# Substitutions in a minibinder against a Mycoplasmopsis CpXC domain-containing protein

Target sequence, possibly one domain of the protein: MGTKVTAKCIKCNRVFDYLFGNIQEYDLFNTFLSIFEQKQKNLFIKDIFFEVFKTMLKSDQKLDDLTDEYIDKLLEENYYRVQNFFFSEEITLLQKNIIVGHEIRVHTAYNTDLEPEQREMIYLPLLKIKLLDGTEYNRRYTLNAKFVDFTQDQAFLSCCVCDEISCSIIREENFE

Starting binder, 63 residues: MTEEQRRAYREFGEVGEEMARSGSLQMFRLLRFLFVPPGATPEERAQAYRRVTELARKYLAKQ

Predicted structure:
Amino acid sequence: MGTKVTAKCIKCNRVFDYLFGNIQEYDLFNTFLSIFEQKQKNLFIKDIFFEVFKTMLKSDQKLDDLTDEYIDKLLEENYYRVQNFFFSEEITLLQKNIIVGHEIRVHTAYNTDLEPEQREMIYLPLLKIKLLDGTEYNRRYTLNAKFVDFTQDQAFLSCCVCDEISCSIIREENFE
Amino acid sequence: MTEEQRRAYREFGEVGEEMARSGSLQMFRLLRFLFVPPGATPEERAQAYRRVTELARKYLAKQ
Repeated sequence: MGTKVTAKCIKCNRVFDYLFGNIQEYDLFNTFLSIFEQKQKNLFIKDIFFEVFKTMLKSDQKLDDLTDEYIDKLLEENYYRVQNFFFSEEITLLQKNIIVGHEIRVHTAYNTDLEPEQREMIYLPLLKIKLLDGTEYNRRYTLNAKFVDFTQDQAFLSCCVCDEISCSIIREENFE
Repeated sequence: MTEEQRRAYREFGEVGEEMARSGSLQMFRLLRFLFVPPGATPEERAQAYRRVTELARKYLAKQ
């Protein structure tokens, strides 16, 4: 479940968009991790990625009108999207360990190193990976991000400019 | 969101449930992975959903 919130700061009157939860943009990477977990092969090696996904597409010959050229184009695009999403340390982690669970959730944050009037809402995917040995990896960002908070009644959210929980919700949209 | 976009989203969900009931959930997830790009606009996502729906229906028809 993902949520987009639009809210207006009652102090500075600025309007912001917030993203939370399971956003459809990241479904690609959740699916990749599920297949990674299932196949137990190093899908970060291009030849292995192509072999595994081609085999899955052709496994029972029911999609035989997809040409090899079209499949290769799709796989090339998705391979680079996958490579660009994961940090190098995460790729190393996934290559050297057996994973038993994963989650990608988006949260909204802002960079407190910037002057207040230059701050913008940024949407950060938070990757969580559970390893077979029981340890848990959580993605960390190097920027000085302050994550948006809600008031207890969830009526207000953080304003990145005022650095207070002063944005009143105007609109909320939920999606799969 | 237009009525055509809503219909594409609805049909995509319906065929996904049908793929799951037929034991083909993994294939549906693969089609979604390959065809639905990140950052798609509502119309781009609807077009991707129509394409996946078409492929999934062909897949089911050959059972």

The site on the CpXC protein was mostly helical. Binder helix 2 lay on a hydrophobic patch that included target L28, F32, F53, L57 and L75, while helix 3 met a charged target loop spanning D60 to D65. All structures and outcomes here were computed, and none was checked by experiment.

1. R45S/Q63I was predicted to be harmful. Binder R45 had only grazed target E25, and the terminal Q63 had only grazed target K62. The variant could not be placed reliably, and such marginal contacts did not explain why.

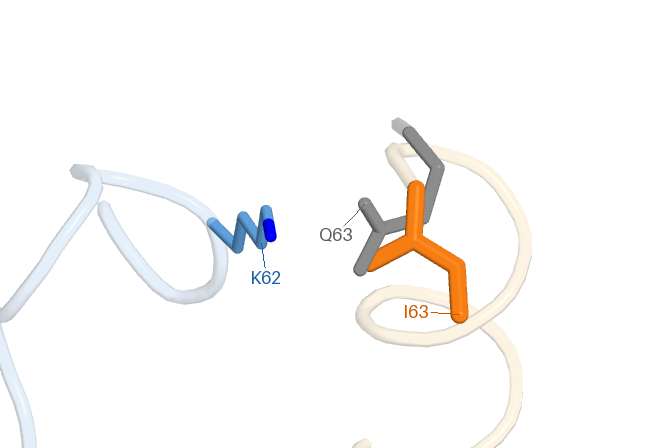
Q63I beside target K62, with the old side chain in gray, the new one in orange and the target in blue. These views use one predicted model apiece and draw its polar contacts as dashes; a bond that most other predictions lack is treated as absent in the text.

2. F33W/K58Q was predicted to be harmless but no improvement, so it was not kept. In helix 2, tryptophan retained the phenylalanine's contacts with target L28, T31, F32, F49 and F53, exchanging V82 for N78. In helix 3, glutamine replaced the salt bridge to target D65 with a hydrogen bond. Both positions seemed to preserve enough of their original chemistry.

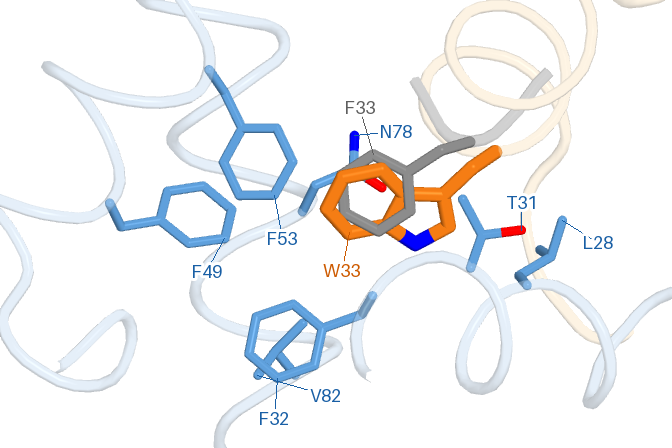
F33W among target L28, T31, F32, F49, F53, N78 and V82.

3. For F33L/Y59F, the predicted effect was strongly negative, and no dependable pose emerged. Leucine probably filled less of the pocket around binder F33, while phenylalanine lacked the hydroxyl of Y59, which had hydrogen-bonded to target D60. Either loss could have been responsible.

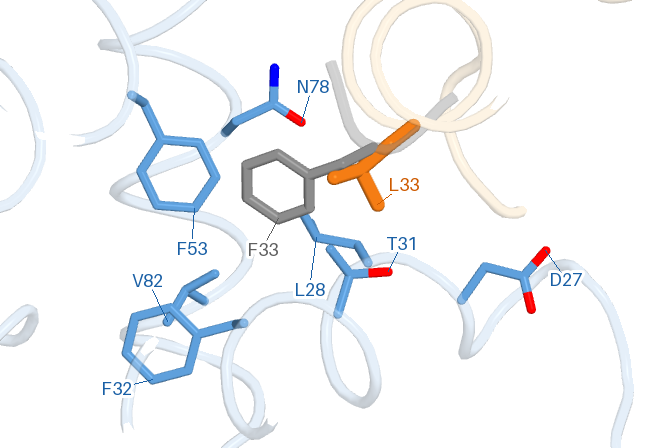
F33L with target D27, L28, T31, F32 and F53.

4. K58R/K62I was predicted to be very harmful. These helix 3 lysines had formed salt bridges with target D65 and D64, respectively. Arginine kept the charge in a bulkier form, whereas isoleucine removed it, plausibly a poor match for an acidic loop. The new contacts were too uncertain to interpret.

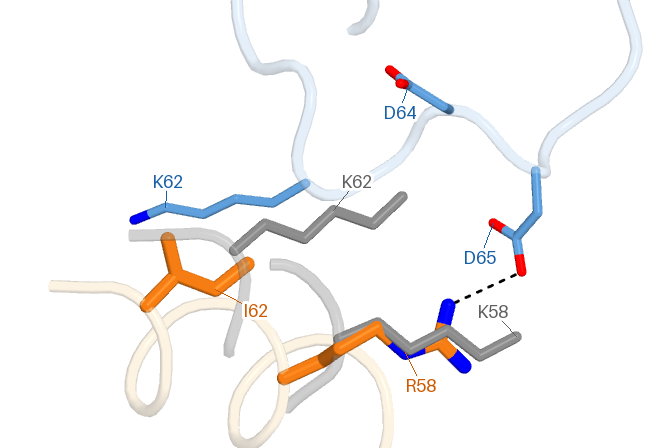
K58R/K62I near target K62, D64 and D65.

5. L34Y/P38Y had a large negative predicted effect. Binder L34 had nestled against target L57, L75 and N78, and the loop residue P38 against target L28 and R81. Two bulky rings may have crowded the site or altered the loop, though there was no trustworthy pose to confirm this.

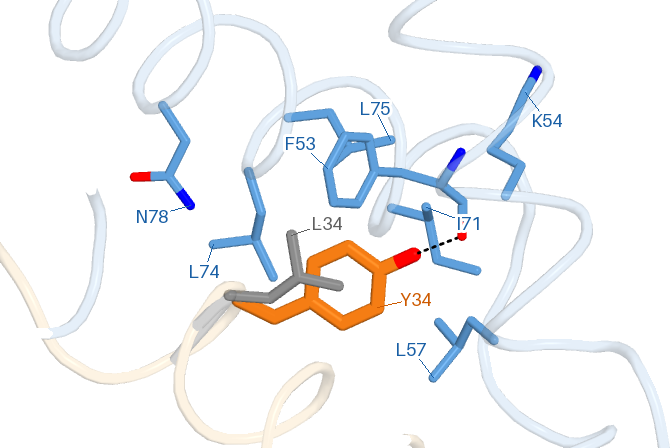
L34Y among target F53, L57, L74, L75 and N78.

6. F33L/Y59W was predicted to be highly harmful, leaving the binder's placement unresolved. Binder Y59 had rested on target D60, K62 and L63, where tryptophan may have fitted poorly. The resemblance to trial 3 cast suspicion on F33L, but both trials also removed the tyrosine.

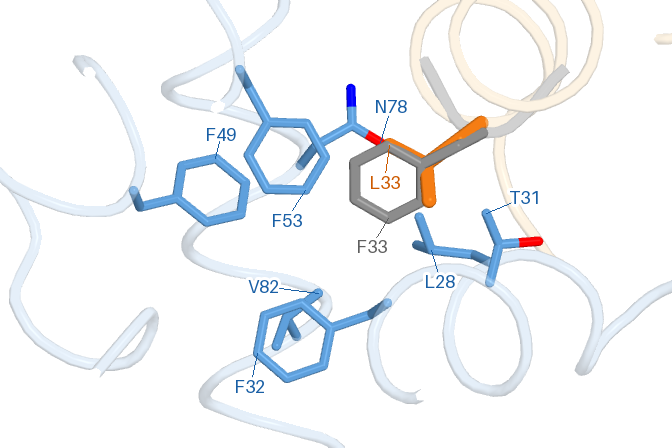
F33L with target L28, F32, F49, F53 and V82.

7. The predicted effect of L30A/Y59M was negative. In helix 2, alanine still touched target F53 and M56 but no longer reached L57. Methionine lost the hydrogen bond to target D60 and the contact with target K62, and the salt bridge from binder K62 to target D64 also disappeared. The smaller side chains apparently covered the site less well.

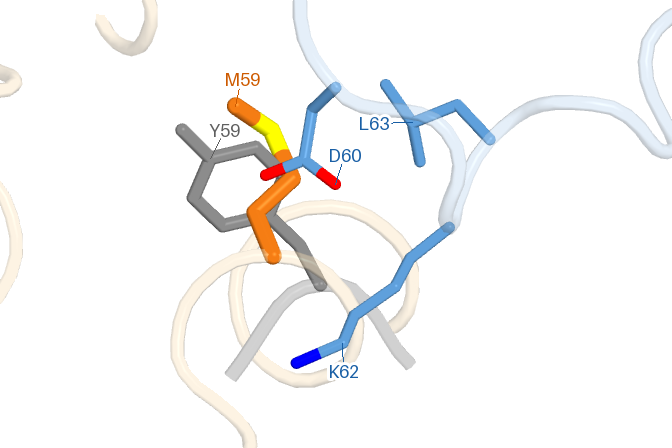
Y59M beside target D60, K62 and L63.

8. P38E/R51Q was predicted to be very helpful and became the best design so far. Proline had touched target L28 and R81; glutamate lay against target F29 and R81 and formed a salt bridge with the latter. Binder F33 gained a backbone hydrogen bond to that arginine, and binder R32 and R45 settled against target L28 and E25, respectively. Position 51 only skimmed target Y70 before and after, so the new charge pair was the likelier cause, although it was not tested alone.

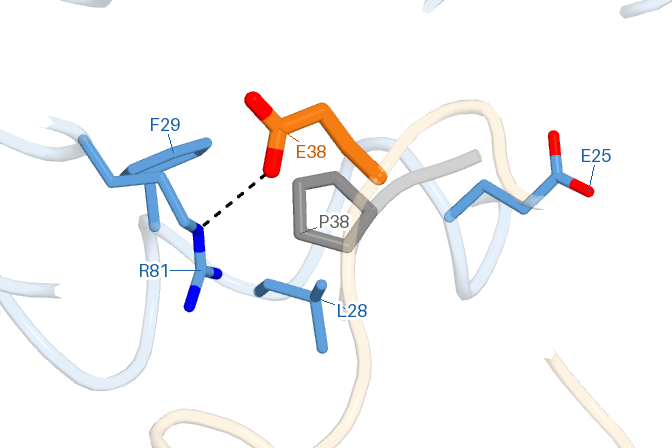
P38E with target E25, L28, F29 and R81.

9. F33N/Y59M, made on this new background, had a strongly negative predicted effect. Asparagine hydrogen-bonded to target D27 and T31 but gave up the ring's contacts with target F29, F32, F53 and V82. Methionine again lost the hydrogen bond to target D60. The new polar bonds seemed unable to make up for these losses.

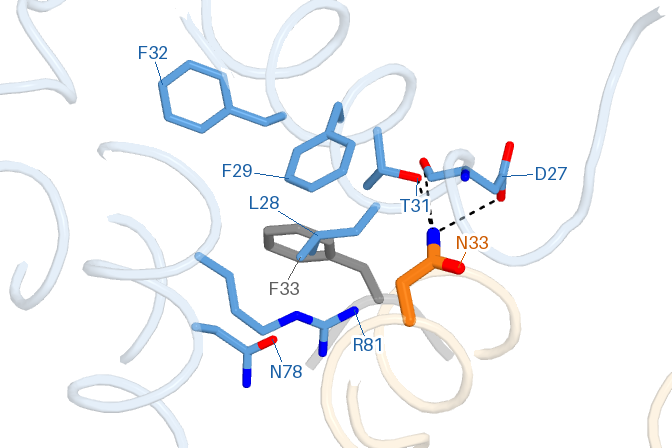
F33N among target D27, L28, F29, T31 and F32.

10. G16A/E38P was predicted to be very harmful. Restoring proline removed the salt bridge to target R81, and the backbone bond from binder F33 to that residue went too. This supported a role for the glutamate. However, position 16 in helix 1, which made no consistent target contact in either form, might have affected the binder's own fold.

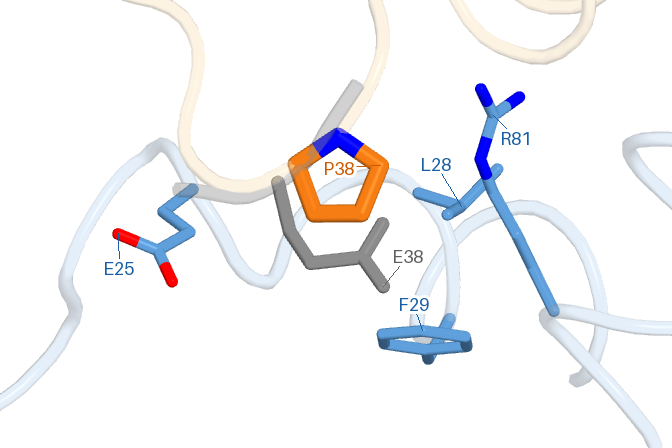
E38P near target E25, L28, F29 and R81.

11. With G16A/R32Q, the predicted effect was sharply negative. Binder R32 had paired with target D27 and leaned on target L28, whereas glutamine held no lasting contact. The lost salt bridge was a plausible cause, but G16A, shared with trial 10, could not be excluded.

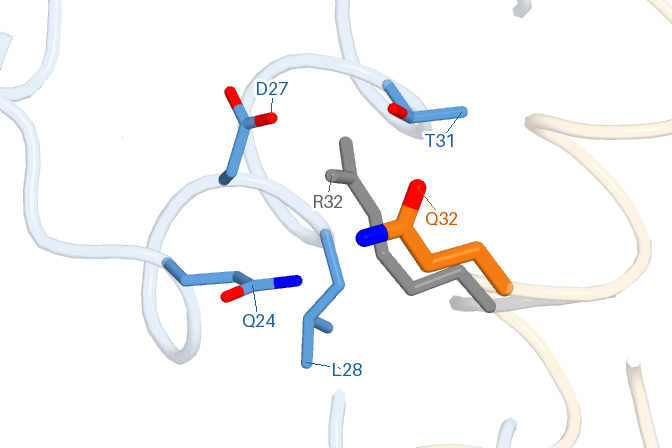
R32Q with target Q24, D27, L28 and T31.

12. F33Y/L34F was predicted to be severely harmful and yielded no reliable complex. Tyrosine added a hydroxyl at a largely nonpolar pocket, and phenylalanine added bulk where leucine had fitted against target L57, L74, L75 and N78. As in trial 5, a ring at binder position 34 may have been too large.

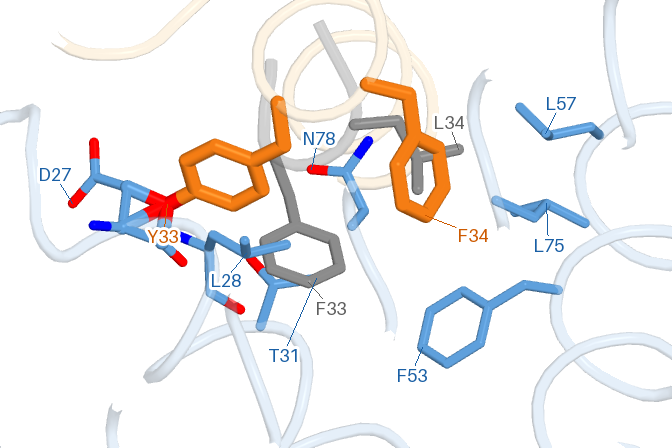
F33Y/L34F among target L28, T31, F53, L57, L75 and N78.

13. F35Y/E38R produced a large negative predicted effect. In helix 2, tyrosine kept the contacts with target Y70 and L74 and added a hydrogen bond to the former. Arginine left target F29 and R81 for Y26 and a salt bridge with E25, while binder L55 lost touch with target L63 and L66. The charge reversal looked the more disruptive change, suggesting that the choice of salt bridge partner mattered.

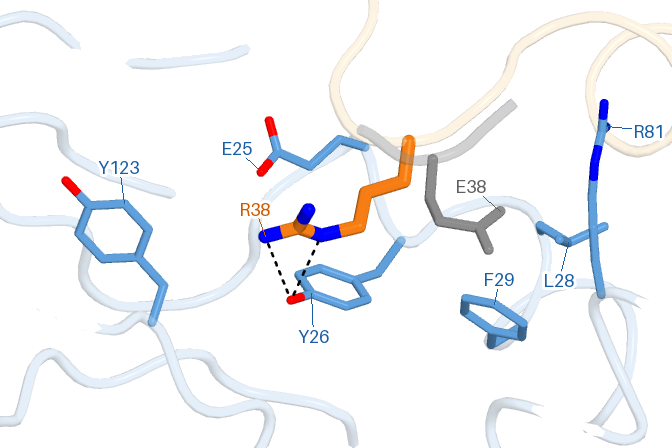
E38R beside target E25, Y26, F29 and R81.

14. L30E/F33Y was predicted to be highly harmful, with no well-defined binding pose. Binder L30 had sat on target F53, M56 and L57, a greasy surface where burying a carboxylate would probably be costly. The share due to the tyrosine again remained unknown.

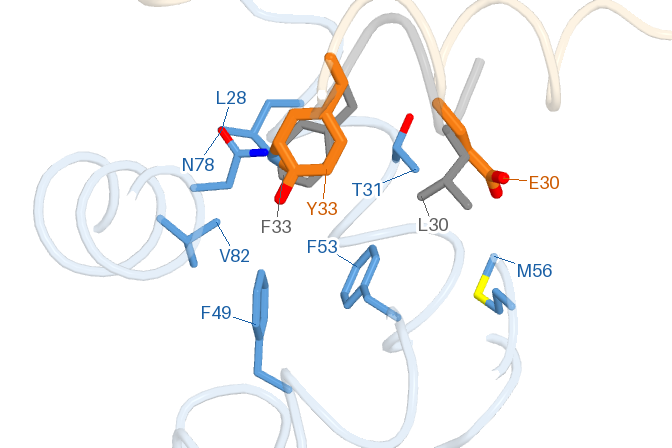
L30E/F33Y with target L28, T31, F49, F53 and M56.

15. The predicted effect of L31I/R32A was strongly negative. Isoleucine sat more firmly on target L63 than leucine had, but alanine lost the arginine's hold on target D27 and L28. A salt bridge between binder R45 and target E25 also disappeared. Together with trial 11, this suggested that binder R32 was important.

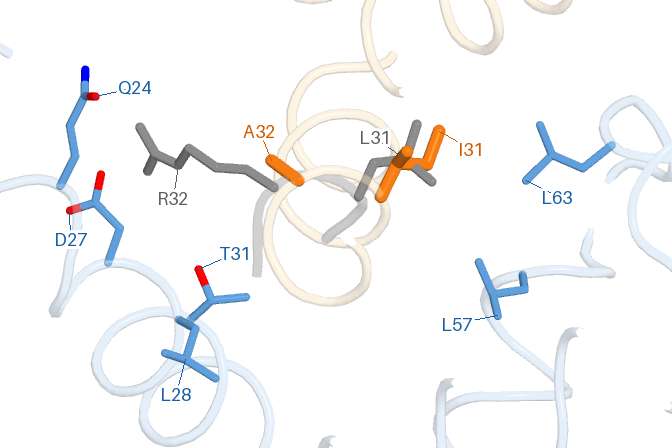
L31I/R32A near target D27, L28, L57 and L63.

16. P37R/A40V was predicted to be helpful and was kept. In the binder loop, proline had only brushed target L28, whereas arginine lay against target R81 despite their like charges. Valine made no persistent contact where alanine had grazed target E25. Binder V36 gained a contact with target L28 and a backbone hydrogen bond to target R81, so a better-seated loop may have outweighed the repulsion. Neither substitution was tested separately.

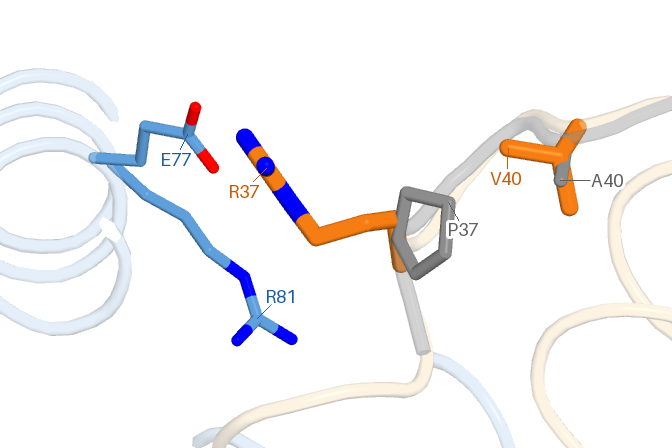
P37R/A40V with target E77 and R81.

The best design overall carried P37R/P38E/A40V/R51Q, from trials 8 and 16. It was predicted to be far better than the start, with a confidently modelled interface.

Final sequence: MTEEQRRAYREFGEVGEEMARSGSLQMFRLLRFLFVREGVTPEERAQAYRQVTELARKYLAKQ

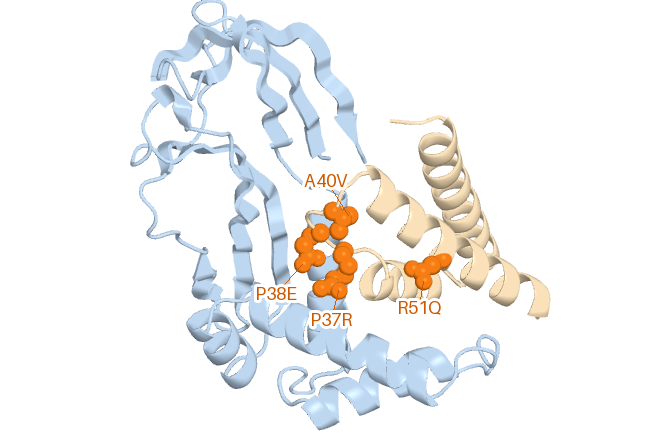
The final complex, with the target in pale blue, the binder in pale orange and the substituted side chains as orange spheres.

The predictions favored a closely fitting hydrophobic face on binder helix 2: leucines at 30 and 34, a large aromatic at 33, and F35 against target Y70 and L74. Phenylalanine served at 33, and tryptophan appeared tolerable. Around this core they favored matched charges, with binder R32, E38, R45, K58 and K62 facing target D27, R81, E25, D65 and D64, respectively, although glutamine seemed acceptable at 58. The best model also kept binder Y59 hydrogen-bonded to target D60 and offered the backbone of binder F33 and V36 to target R81.

The predictions disfavored variants with a smaller or more polar side chain at binder position 30 or 33, a ring at 34, proline or arginine in place of E38, or the loss of R32, Y59 or K62. Because every trial changed two residues, each of these single-position preferences remained an inference.